Student: The target is an antibiotic biosynthesis monooxygenase from Nocardiopsis. Its site is a helical face with neighboring strands and loops.

Target: MAAETTTQRFAYVLTLQFPMGGMNHFISEATGILDVPTGHSRHVVYQEIRQSMINQAHRQGPAGPPSTIFFDLAPDTL

Starting antibody Fv: VH: QVQLVQSGAEVKKPGASVKVSCKASGYYLEDYPLNWVRQATGQGLEWMGGMDPMDGVTGYAQKFQGRVTMTTNTAISTAYMELSSLRSEDTAVYYCVRPAFEIEGNRLGLELDPWGQGTLVTVSS VL: QSVLTQPPSASGTPGQRVTISCSGSSSNIGSYSVSWYQQLPGTAPKLLIYSNNKRPSGVPDRFSGSKSGTSASLAIGGLQSEDEADYYCAAEDSGDIAYQVFGGGTRLTVL

Co-folded model of the target and the binder:
């Protein structure tokens, strides 16, 4: 029972809209490659990417909770 | 400045329940999950569970299943951990802690920052 | 019973370099980045290293981290008396039990 966890490579795109007060907002997009452990939930990966973008946005200045505009996560193979 | 401030120390008898609060400031509580970690005197850190305010999903360590409930009230930026059926071995400092995610290269990483100041819960007969 | 294995203690004298190991598995350190926490006596843990080898603002560069395979290491160069503390490694885990796992902690004594 040697359970060796493997990873699988995914390409991702996540586009978030951050409110800035009133009717102002800005759009942020992250795209890249992730090596994700086999069996890891797509929903959990979405949450982790989203939280990393929120963390990065907070380092650049105040930003409210974002809305998701677009999310894709697919194997990095055609 | 991001802070987590917890409720004060508690003394409980075996069989009772305790509810520890954790107030967040400097960020929106709904943007991050919140974890609870405890540490008995002279012992290591023990993850108890977490709750994601975005969808209300909780995950509890198996050891605490059926005894722990983690909730939030985002309107007052406060999270709660309730532990029931207390025993003497539940005597510990209880921390709330915010996990944050980073992507570096092709890998996810999880960091815990900030930590609450801790809440000592003493269970004595 | 910690999922990640650390030596229970380490020691050194001022000015020396000390390393603290952290051993895990493919479901945690092999798949995710490692973070390290310093806990001074009587205080909450504090983030020391994230993403294997990154220092948050305010952490001196004499603290460094590395990762290889399923193991990680914290190095403390130019050891100082204020470095006397407990040190914990942590990582996310893709197994059944928890989002995050900790090492058992290493108590560093500065002689």
């Amino acid at each position: 029972m040697a359970a060796e966890t493997t990873t699988q490579r995914f390409a991702y795109v996540l586009t978030l809209q951050f409110p800035m007060g009133g009717m102002n907002h800005f759009i942020s997009e992250a795209t890249g490659i992730l090596d994700v452990p086999t069996g890891h939930s797509r929903h959990v990966v979405y949450q982790e990417i989203r939280q990393s973008m929120i963390n990065q946005a907070h380092r650049q200045g105040p930003a409210g909770p974002p809305s998701t505009i677009f999310f894709d996560l697919a194997p990095d193979t055609l | 400045q991001v802070q987590l401030v917890q409720s004060g120390a508690e003394v409980k008898k075996p069989g009772a329940s305790v509810k520890v609060s954790c107030k967040a400031s400097g960020y929106y509580l709904e943007d991050y999950p919140l974890n609870w970690v405890r540490q008995a005197t002279g012992q290591g850190l023990e993850w108890m569970g977490g709750m994601d305010p975005m969808d209300g999903v909780t995950g509890y360590a198996q050891k605490f299943q059926g005894r722990v409930t983690m909730t939030t009230n985002t309107a007052i930026s406060t999270a709660y951990m309730e532990l029931s059926s207390l025993r003497s071995e539940d005597t510990a400092v209880y921390y709330c802690v915010r996990p944050a995610f980073e992507i570096e290269g092709n890998r996810l990483g999880l960091e815990l920052d900030p930590w609450g100041q801790g809440t000592l819960v003493t269970v004595s007969s | 019973q910690s999922v990640l294995t650390q030596p229970p203690s380490a020691s050194g004298t001022p000015g020396q370099r000390v390393t603290i190991s952290c051993s895990g598995s493919s479901s945690n350190i092999g798949s995710y980045s490692v973070s390290w926490y310093q806990q001074l006596p009587g205080t909450a843990p504090k983030l020391l290293i994230y993403s294997n080898n990154k220092r948050p603002s305010g952490v001196p560069d004499r603290f460094s981290g590395s990762k290889s395979g399923t193991s990680a290491s914290l190095a403390i160069g130019g050891l100082q008396s204020e470095d006397e503390a407990d040190y914990y490694c942590a990582a996310e885990d893709s197994g059944d039990i928890a989002y995050q796992v900790f090492g058992g902690g290493t108590r560093l004594t500065v002689l």

Tutor: Structures, and whether a replacement helps, harms or preserves binding, are computed rather than measured. H: and L: mark the antibody's heavy and light chains, unprefixed residues are the target's, and numbering runs sequentially along each chain.

Student: Round one puts serine in place of H:Asn106, which touches Ile33 and pairs backbones with Asp35, and histidine in place of H:Leu108, which rests against Leu34 and Glu48. What happens?

Tutor: Computed binding goes down sharply, and no reliable pose emerges. Polar histidine may suit Leu34 poorly, but the two effects are inseparable.

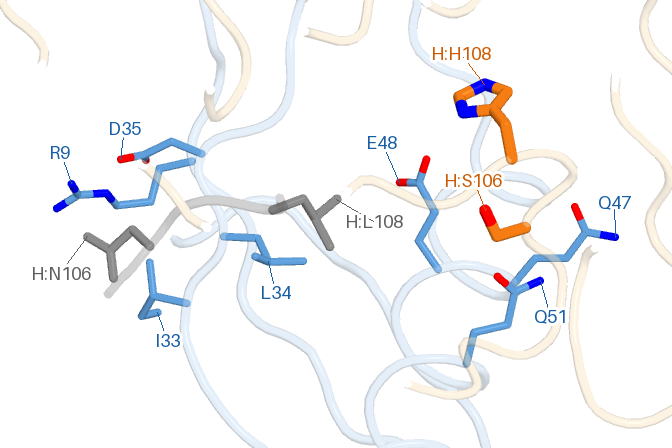
Serine at H:106 and histidine at H:108, overlaid on the parent's pose near Leu34 and Asp35, with old side chains gray, new ones orange and target residues blue. Dashes in these pictures mark polar contacts in a single prediction; the discussion ignores those that don't recur across predictions.

Student: What about arginine in place of L:Glu92, which lies near Glu48, and alanine in place of L:Ser94, which touches Pro37?

Tutor: Predicted binding is stronger, making this the parent sequence for subsequent rounds. Arginine forms a salt bridge with Glu48, while alanine still touches Pro37. Turning repulsion into attraction is the likely reason.

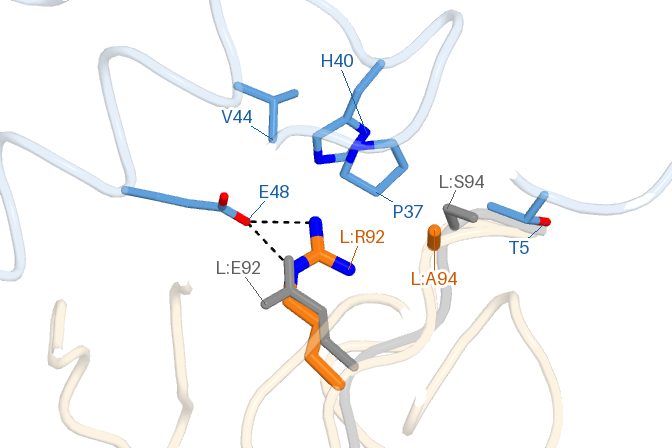
Arginine at L:92 and alanine at L:94, with Glu48 and Pro37.

Student: Next is isoleucine in place of H:Tyr32, which contacts Asn55 and His58, and aspartate in place of H:Glu102, which bonds with Asn55 and Arg59.

Tutor: Computed binding is about level, so the parent sequence stays. The pose shifts, isoleucine meets Gln51 and Ile54, and the shorter acid loses its bonds. A new salt bridge from H:Asp31 to Arg50 may compensate.

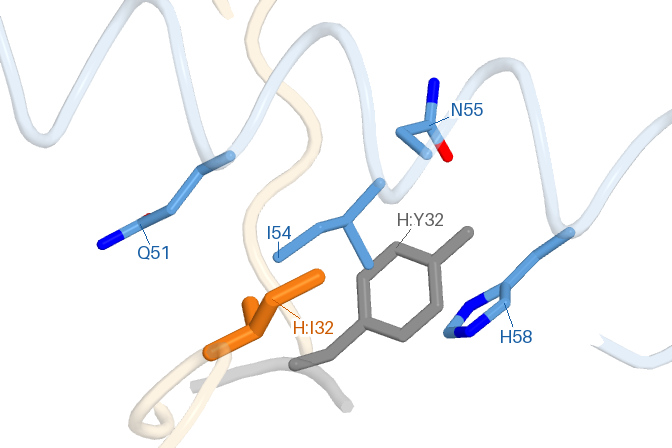
Isoleucine at H:32, with Gln51, Ile54, Asn55 and His58.

Student: And valine in place of that same H:Tyr32, with leucine in place of H:Phe101, which lies across Glu48, Gln51 and Ser52?

Tutor: This comes out far behind in the prediction. Leucine keeps those neighbors, but valine hardly reaches the helix, and H:Glu102 loses its bond to Asn55. Removing both rings probably loosens the packing.

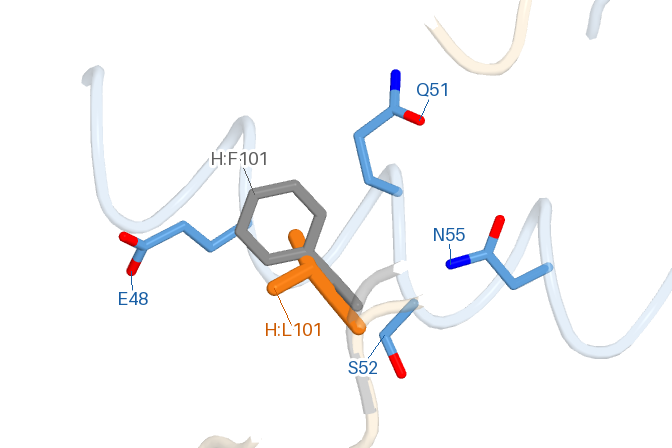
Leucine at H:101, with Glu48, Gln51 and Ser52.

Student: Suppose methionine goes in place of H:Pro33, which touches Gln51, and aspartate in place of L:Tyr32, which contacts Pro37 and His40?

Tutor: Predicted binding is weaker. Methionine only grazes Gln51, and aspartate only Pro37, losing the His40 hydrogen bond. Both seem to fit less closely.

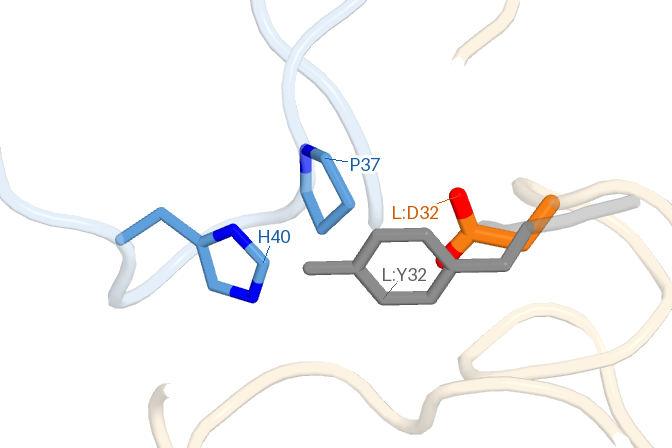
Aspartate at L:32, with Pro37 and His40.

Student: Round six has lysine in place of H:Asn106, beside Ile33 and Asp35, and alanine in place of H:Leu108, against Glu48.

Tutor: It is predicted to impair binding greatly. With no trustworthy pose, a gap left by the small alanine is only a guess.

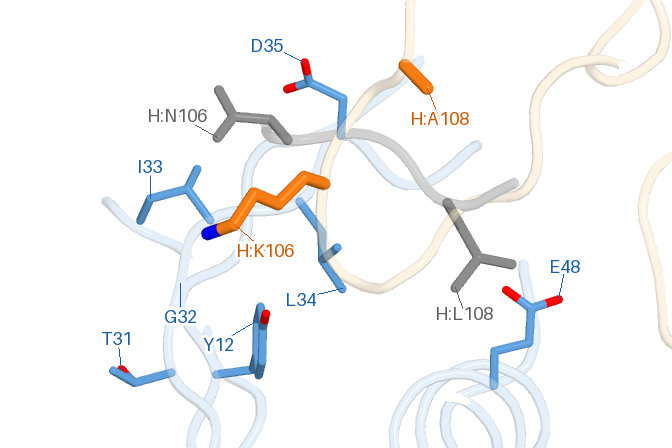
Lysine at H:106 and alanine at H:108, with Ile33, Asp35 and Glu48.

Student: How about threonine in place of H:Asn106 and isoleucine in place of H:Leu108, from those same contacts, plus glutamate in place of H:Val57, which has no steady contact?

Tutor: Computed binding goes up, and all three enter the parent sequence. Threonine keeps the backbone pairing, adds a hydrogen bond to Asp35 and lies along Ile33 to Asp35. Isoleucine touches Leu34 and Glu48, while glutamate finds no partner. Beta-branched side chains favor extended backbones, which may suit pairing with this strand.

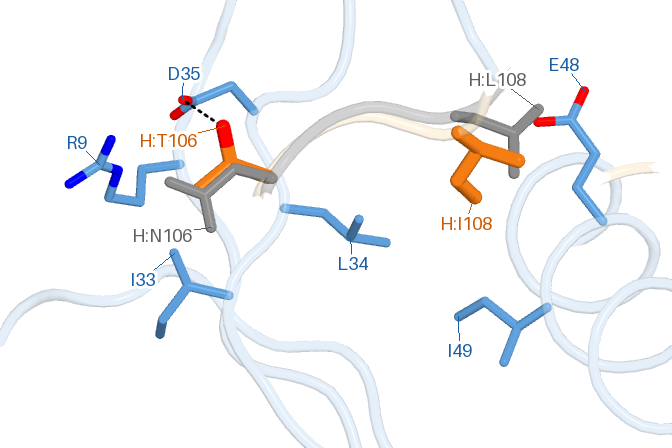
Threonine at H:106 and isoleucine at H:108, with Leu34, Asp35 and Glu48.

Student: Then comes asparagine in place of H:Asp31, salt-bridged to Arg50; lysine in place of H:Met54, against Gln47; and histidine in place of H:Thr106, on the strand.

Tutor: The combination is computed to be strongly unfavorable. Asparagine loses the salt bridge, lysine brings positive charge near Arg50, and histidine trades the extra Asp35 bond for one to Arg9. Poorer charge matching probably contributes.

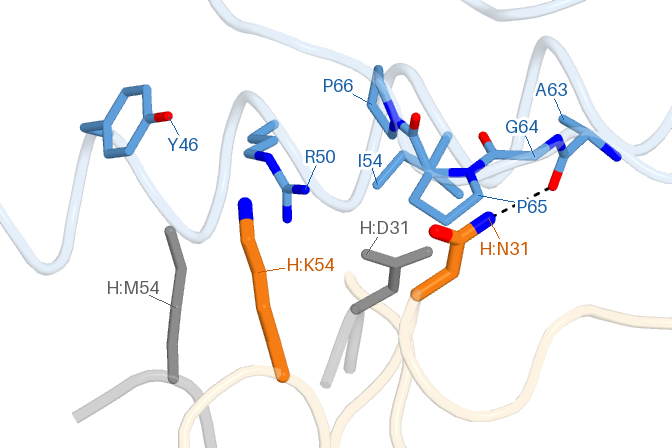
Asparagine at H:31 and lysine at H:54, with Arg50 and Ile54.

Student: What of proline in place of H:Glu30, which has no steady contact, and arginine in place of L:Tyr32, now just brushing Pro37?

Tutor: Predicted binding is much weaker. Arginine bonds to His40 and proline has no partner, while H:Tyr32 loses His58. Proline might distort its loop, though the contacts leave the cause unclear.

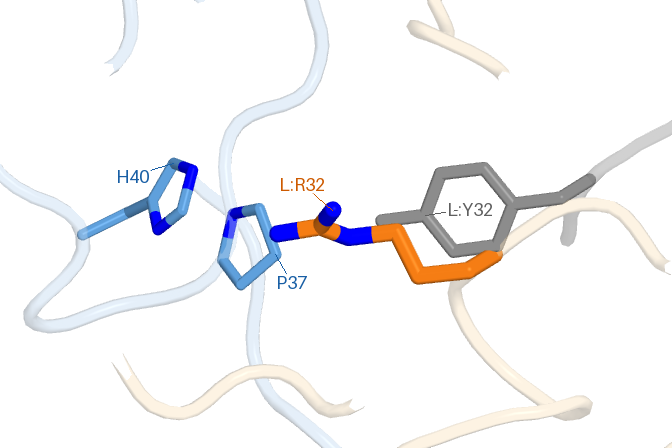
Arginine at L:32, with Pro37 and His40.

Student: Round ten puts asparagine in place of H:Asp31 and glutamate in place of L:Arg92, the partners of Arg50 and Glu48 respectively.

Tutor: Computed binding drops steeply. The pose moves and neither new residue holds a steady contact, suggesting that the salt bridges help position the antibody.

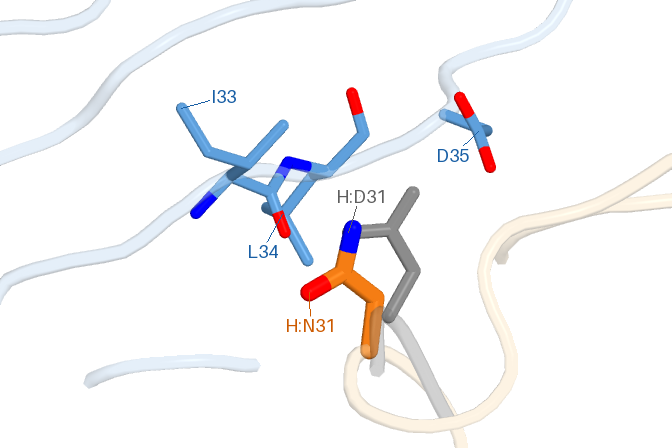
Asparagine at H:31, with the old binder overlaid on the new pose, and Ile33, Leu34 and Asp35.

Student: And lysine in place of H:Tyr28, against Gly64 and Pro65, with isoleucine in place of H:Tyr32, against Ile54, Asn55 and His58?

Tutor: That falls far behind in the prediction, without a dependable pose. Lost aromatic packing may matter, although isoleucine at H:32 is tolerated in round three's setting.

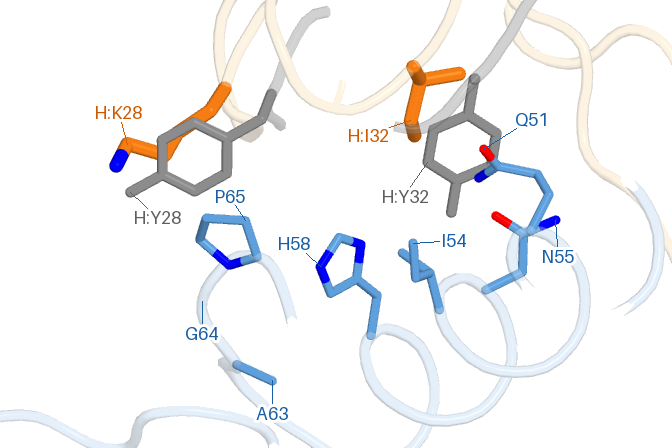
Lysine at H:28 and isoleucine at H:32, with His58, Gly64 and Pro65.

Student: What about asparagine in place of H:Thr106, on the strand, and arginine in place of L:Tyr99, which lacks a steady contact?

Tutor: This is predicted to impair binding. Arginine gains no partner. Asparagine keeps the backbone pairing but loses Leu34 and the extra Asp35 bond, which plausibly explains the decline.

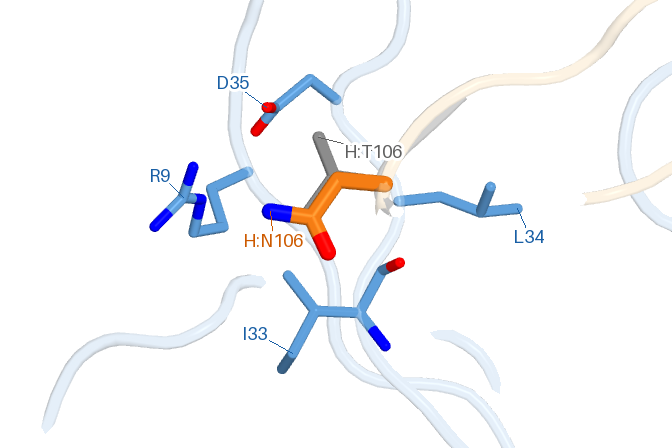
Asparagine at H:106, with Ile33, Leu34 and Asp35.

Student: Or histidine in place of that H:Thr106, with serine in place of L:Ala94, which touches Pro37?

Tutor: Predicted binding is far weaker, and the pose is too uncertain to read. Both variants with histidine here fare badly, hinting that its ring fits poorly.

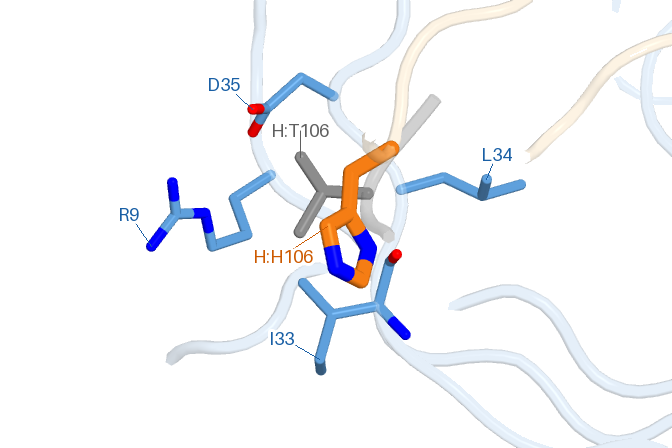
Histidine at H:106, with Arg9, Ile33 and Asp35.

Student: Round fourteen has threonine in place of H:Tyr32, against Ile54, Asn55 and His58, and aspartate in place of L:Ser27, which grazes Thr5.

Tutor: It comes out ahead in the prediction and becomes the parent sequence. Threonine touches Gln51, and aspartate bonds to Thr5's backbone. The pose shifts, bringing H:Pro53 against His40 and into backbone pairing with Ser41. This new seating may outweigh the lost tyrosine contacts, though neither replacement earns sole credit.

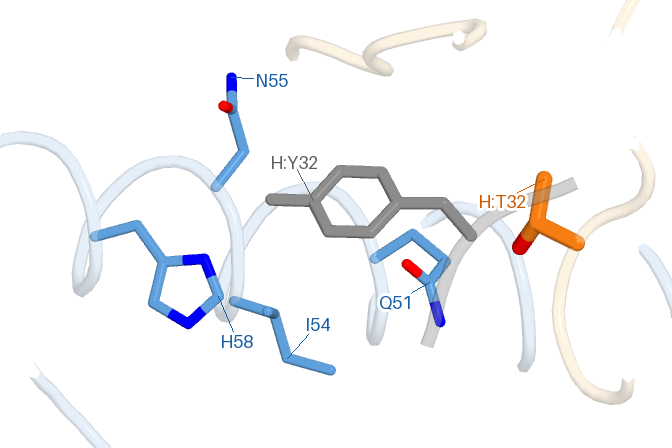
Threonine at H:32, with Gln51, Ile54, Asn55 and His58.

Student: Next is glutamate in place of H:Met54, now against Gly39 and His40; asparagine in place of H:Thr106, on the strand; and glutamate in place of L:Arg92, paired with Glu48.

Tutor: Computed binding goes down. In a shifted pose, H:Glu54 gains a salt bridge to Arg50, but H:Asp31 loses its own. Renewed repulsion at Glu48 and reduced strand contact probably tip the balance.

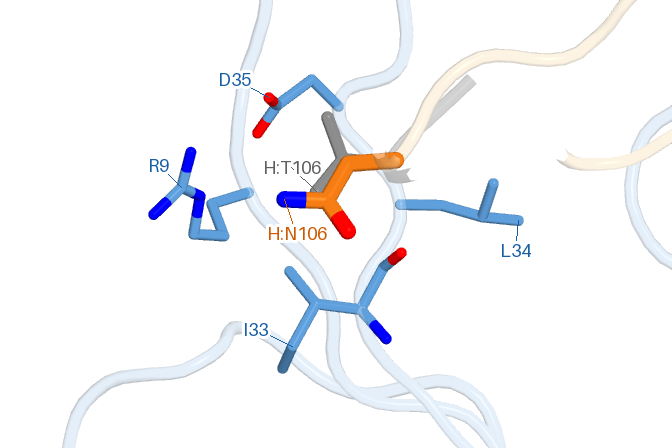
Asparagine at H:106, with Ile33, Leu34 and Asp35.

Student: How about leucine in place of H:Gly56, which skims Val44, and glutamate in place of H:Ile103, nestled against Tyr12, Ile49 and Ser52?

Tutor: The pair is computed to be highly unfavorable and yields no credible pose. Placing charge in a largely nonpolar patch is probably costly, and leucine may also strain its loop.

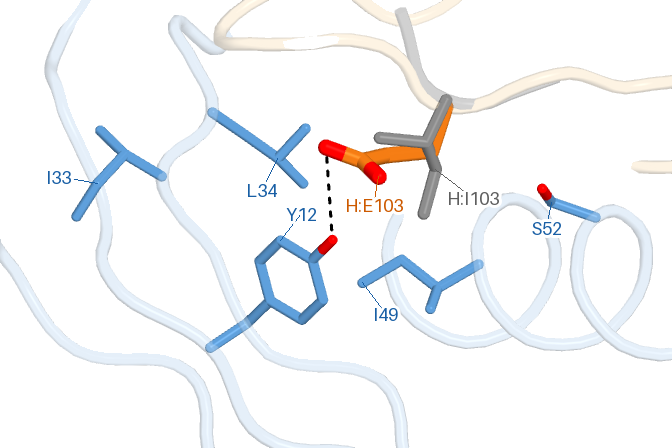
Glutamate at H:103, with Tyr12, Ile49 and Ser52.

Student: And arginine in place of H:Ala100, just reaching Asn55, with glycine in place of L:Tyr50, a framework residue against Arg59?

Tutor: Predicted binding is essentially unchanged, and the parent sequence stands. Arg59 loses the tyrosine and its salt bridge with H:Glu111, and gains the arginine as a like-charged neighbor. The contacts don't explain this tolerance.

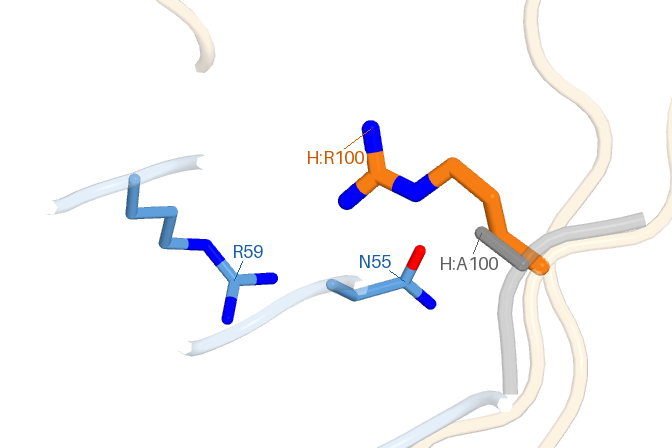
Arginine at H:100, with Asn55 and Arg59.

Student: What about tryptophan in place of H:Thr106, on the strand, and tyrosine in place of L:Gly95, which brushes Thr5?

Tutor: Computed binding falls a long way. Tryptophan keeps the backbone pairing and reaches Arg9, while tyrosine has no steady partner. The pose shifts and H:Pro53 leaves His40 and Ser41, so added bulk may unseat the antibody.

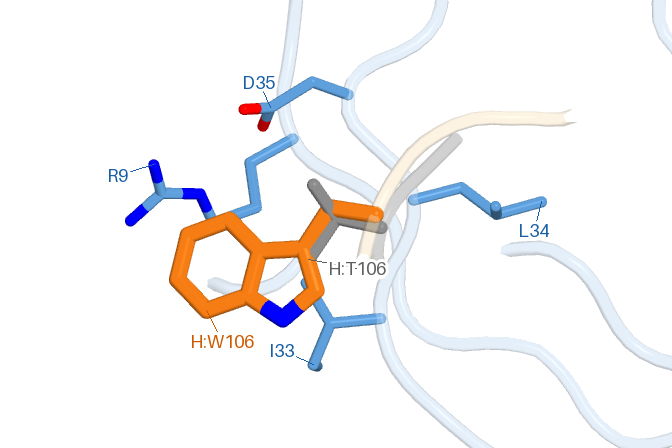
Tryptophan at H:106, with Arg9, Ile33 and Asp35.

Student: Which design is best overall?

Tutor: Round fourteen's, which also carries the replacements from rounds two and seven. Its predicted binding is far stronger than the starting design's, and its interface is modelled with confidence.

Its sequence: VH: QVQLVQSGAEVKKPGASVKVSCKASGYYLEDTPLNWVRQATGQGLEWMGGMDPMDGETGYAQKFQGRVTMTTNTAISTAYMELSSLRSEDTAVYYCVRPAFEIEGTRIGLELDPWGQGTLVTVSS VL: QSVLTQPPSASGTPGQRVTISCSGSSDNIGSYSVSWYQQLPGTAPKLLIYSNNKRPSGVPDRFSGSKSGTSASLAIGGLQSEDEADYYCAARDAGDIAYQVFGGGTRLTVL

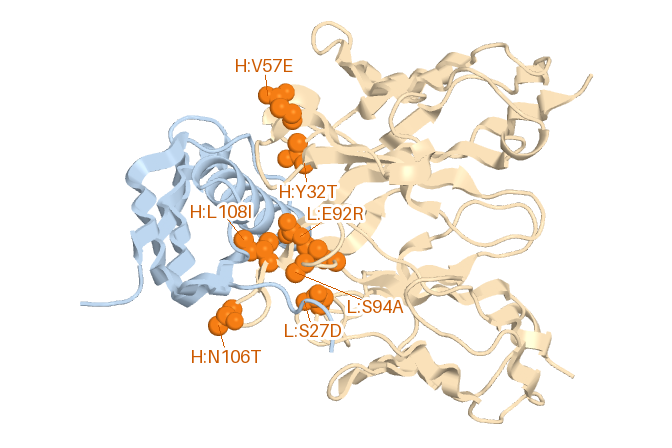
The whole final complex, with target pale blue, binder pale orange and side chains that differ from the start as orange spheres.

Student: So what does this target want?

Tutor: The predictions favor a third heavy-chain loop spanning helix and strand. It offers nonpolar side chains at H:Phe101, H:Ile103 and H:Ile108, and a compact hydrogen-bonding one at H:Thr106, whose backbone pairs with Asp35. Around it they favor complementary charges, with L:Arg92 facing Glu48, H:Asp31 facing Arg50 and, less decisively, acids near Arg59. The small H:Thr32 is favored together with L:Asp27, in a pose that sets H:Pro53 and H:Met54 against His40.

They disfavor variants with like charges beside Glu48 or Arg50, charge at H:103, bulk at H:106, or a small or polar residue at H:108. Since every round combines replacements, each single-position preference remains an inference.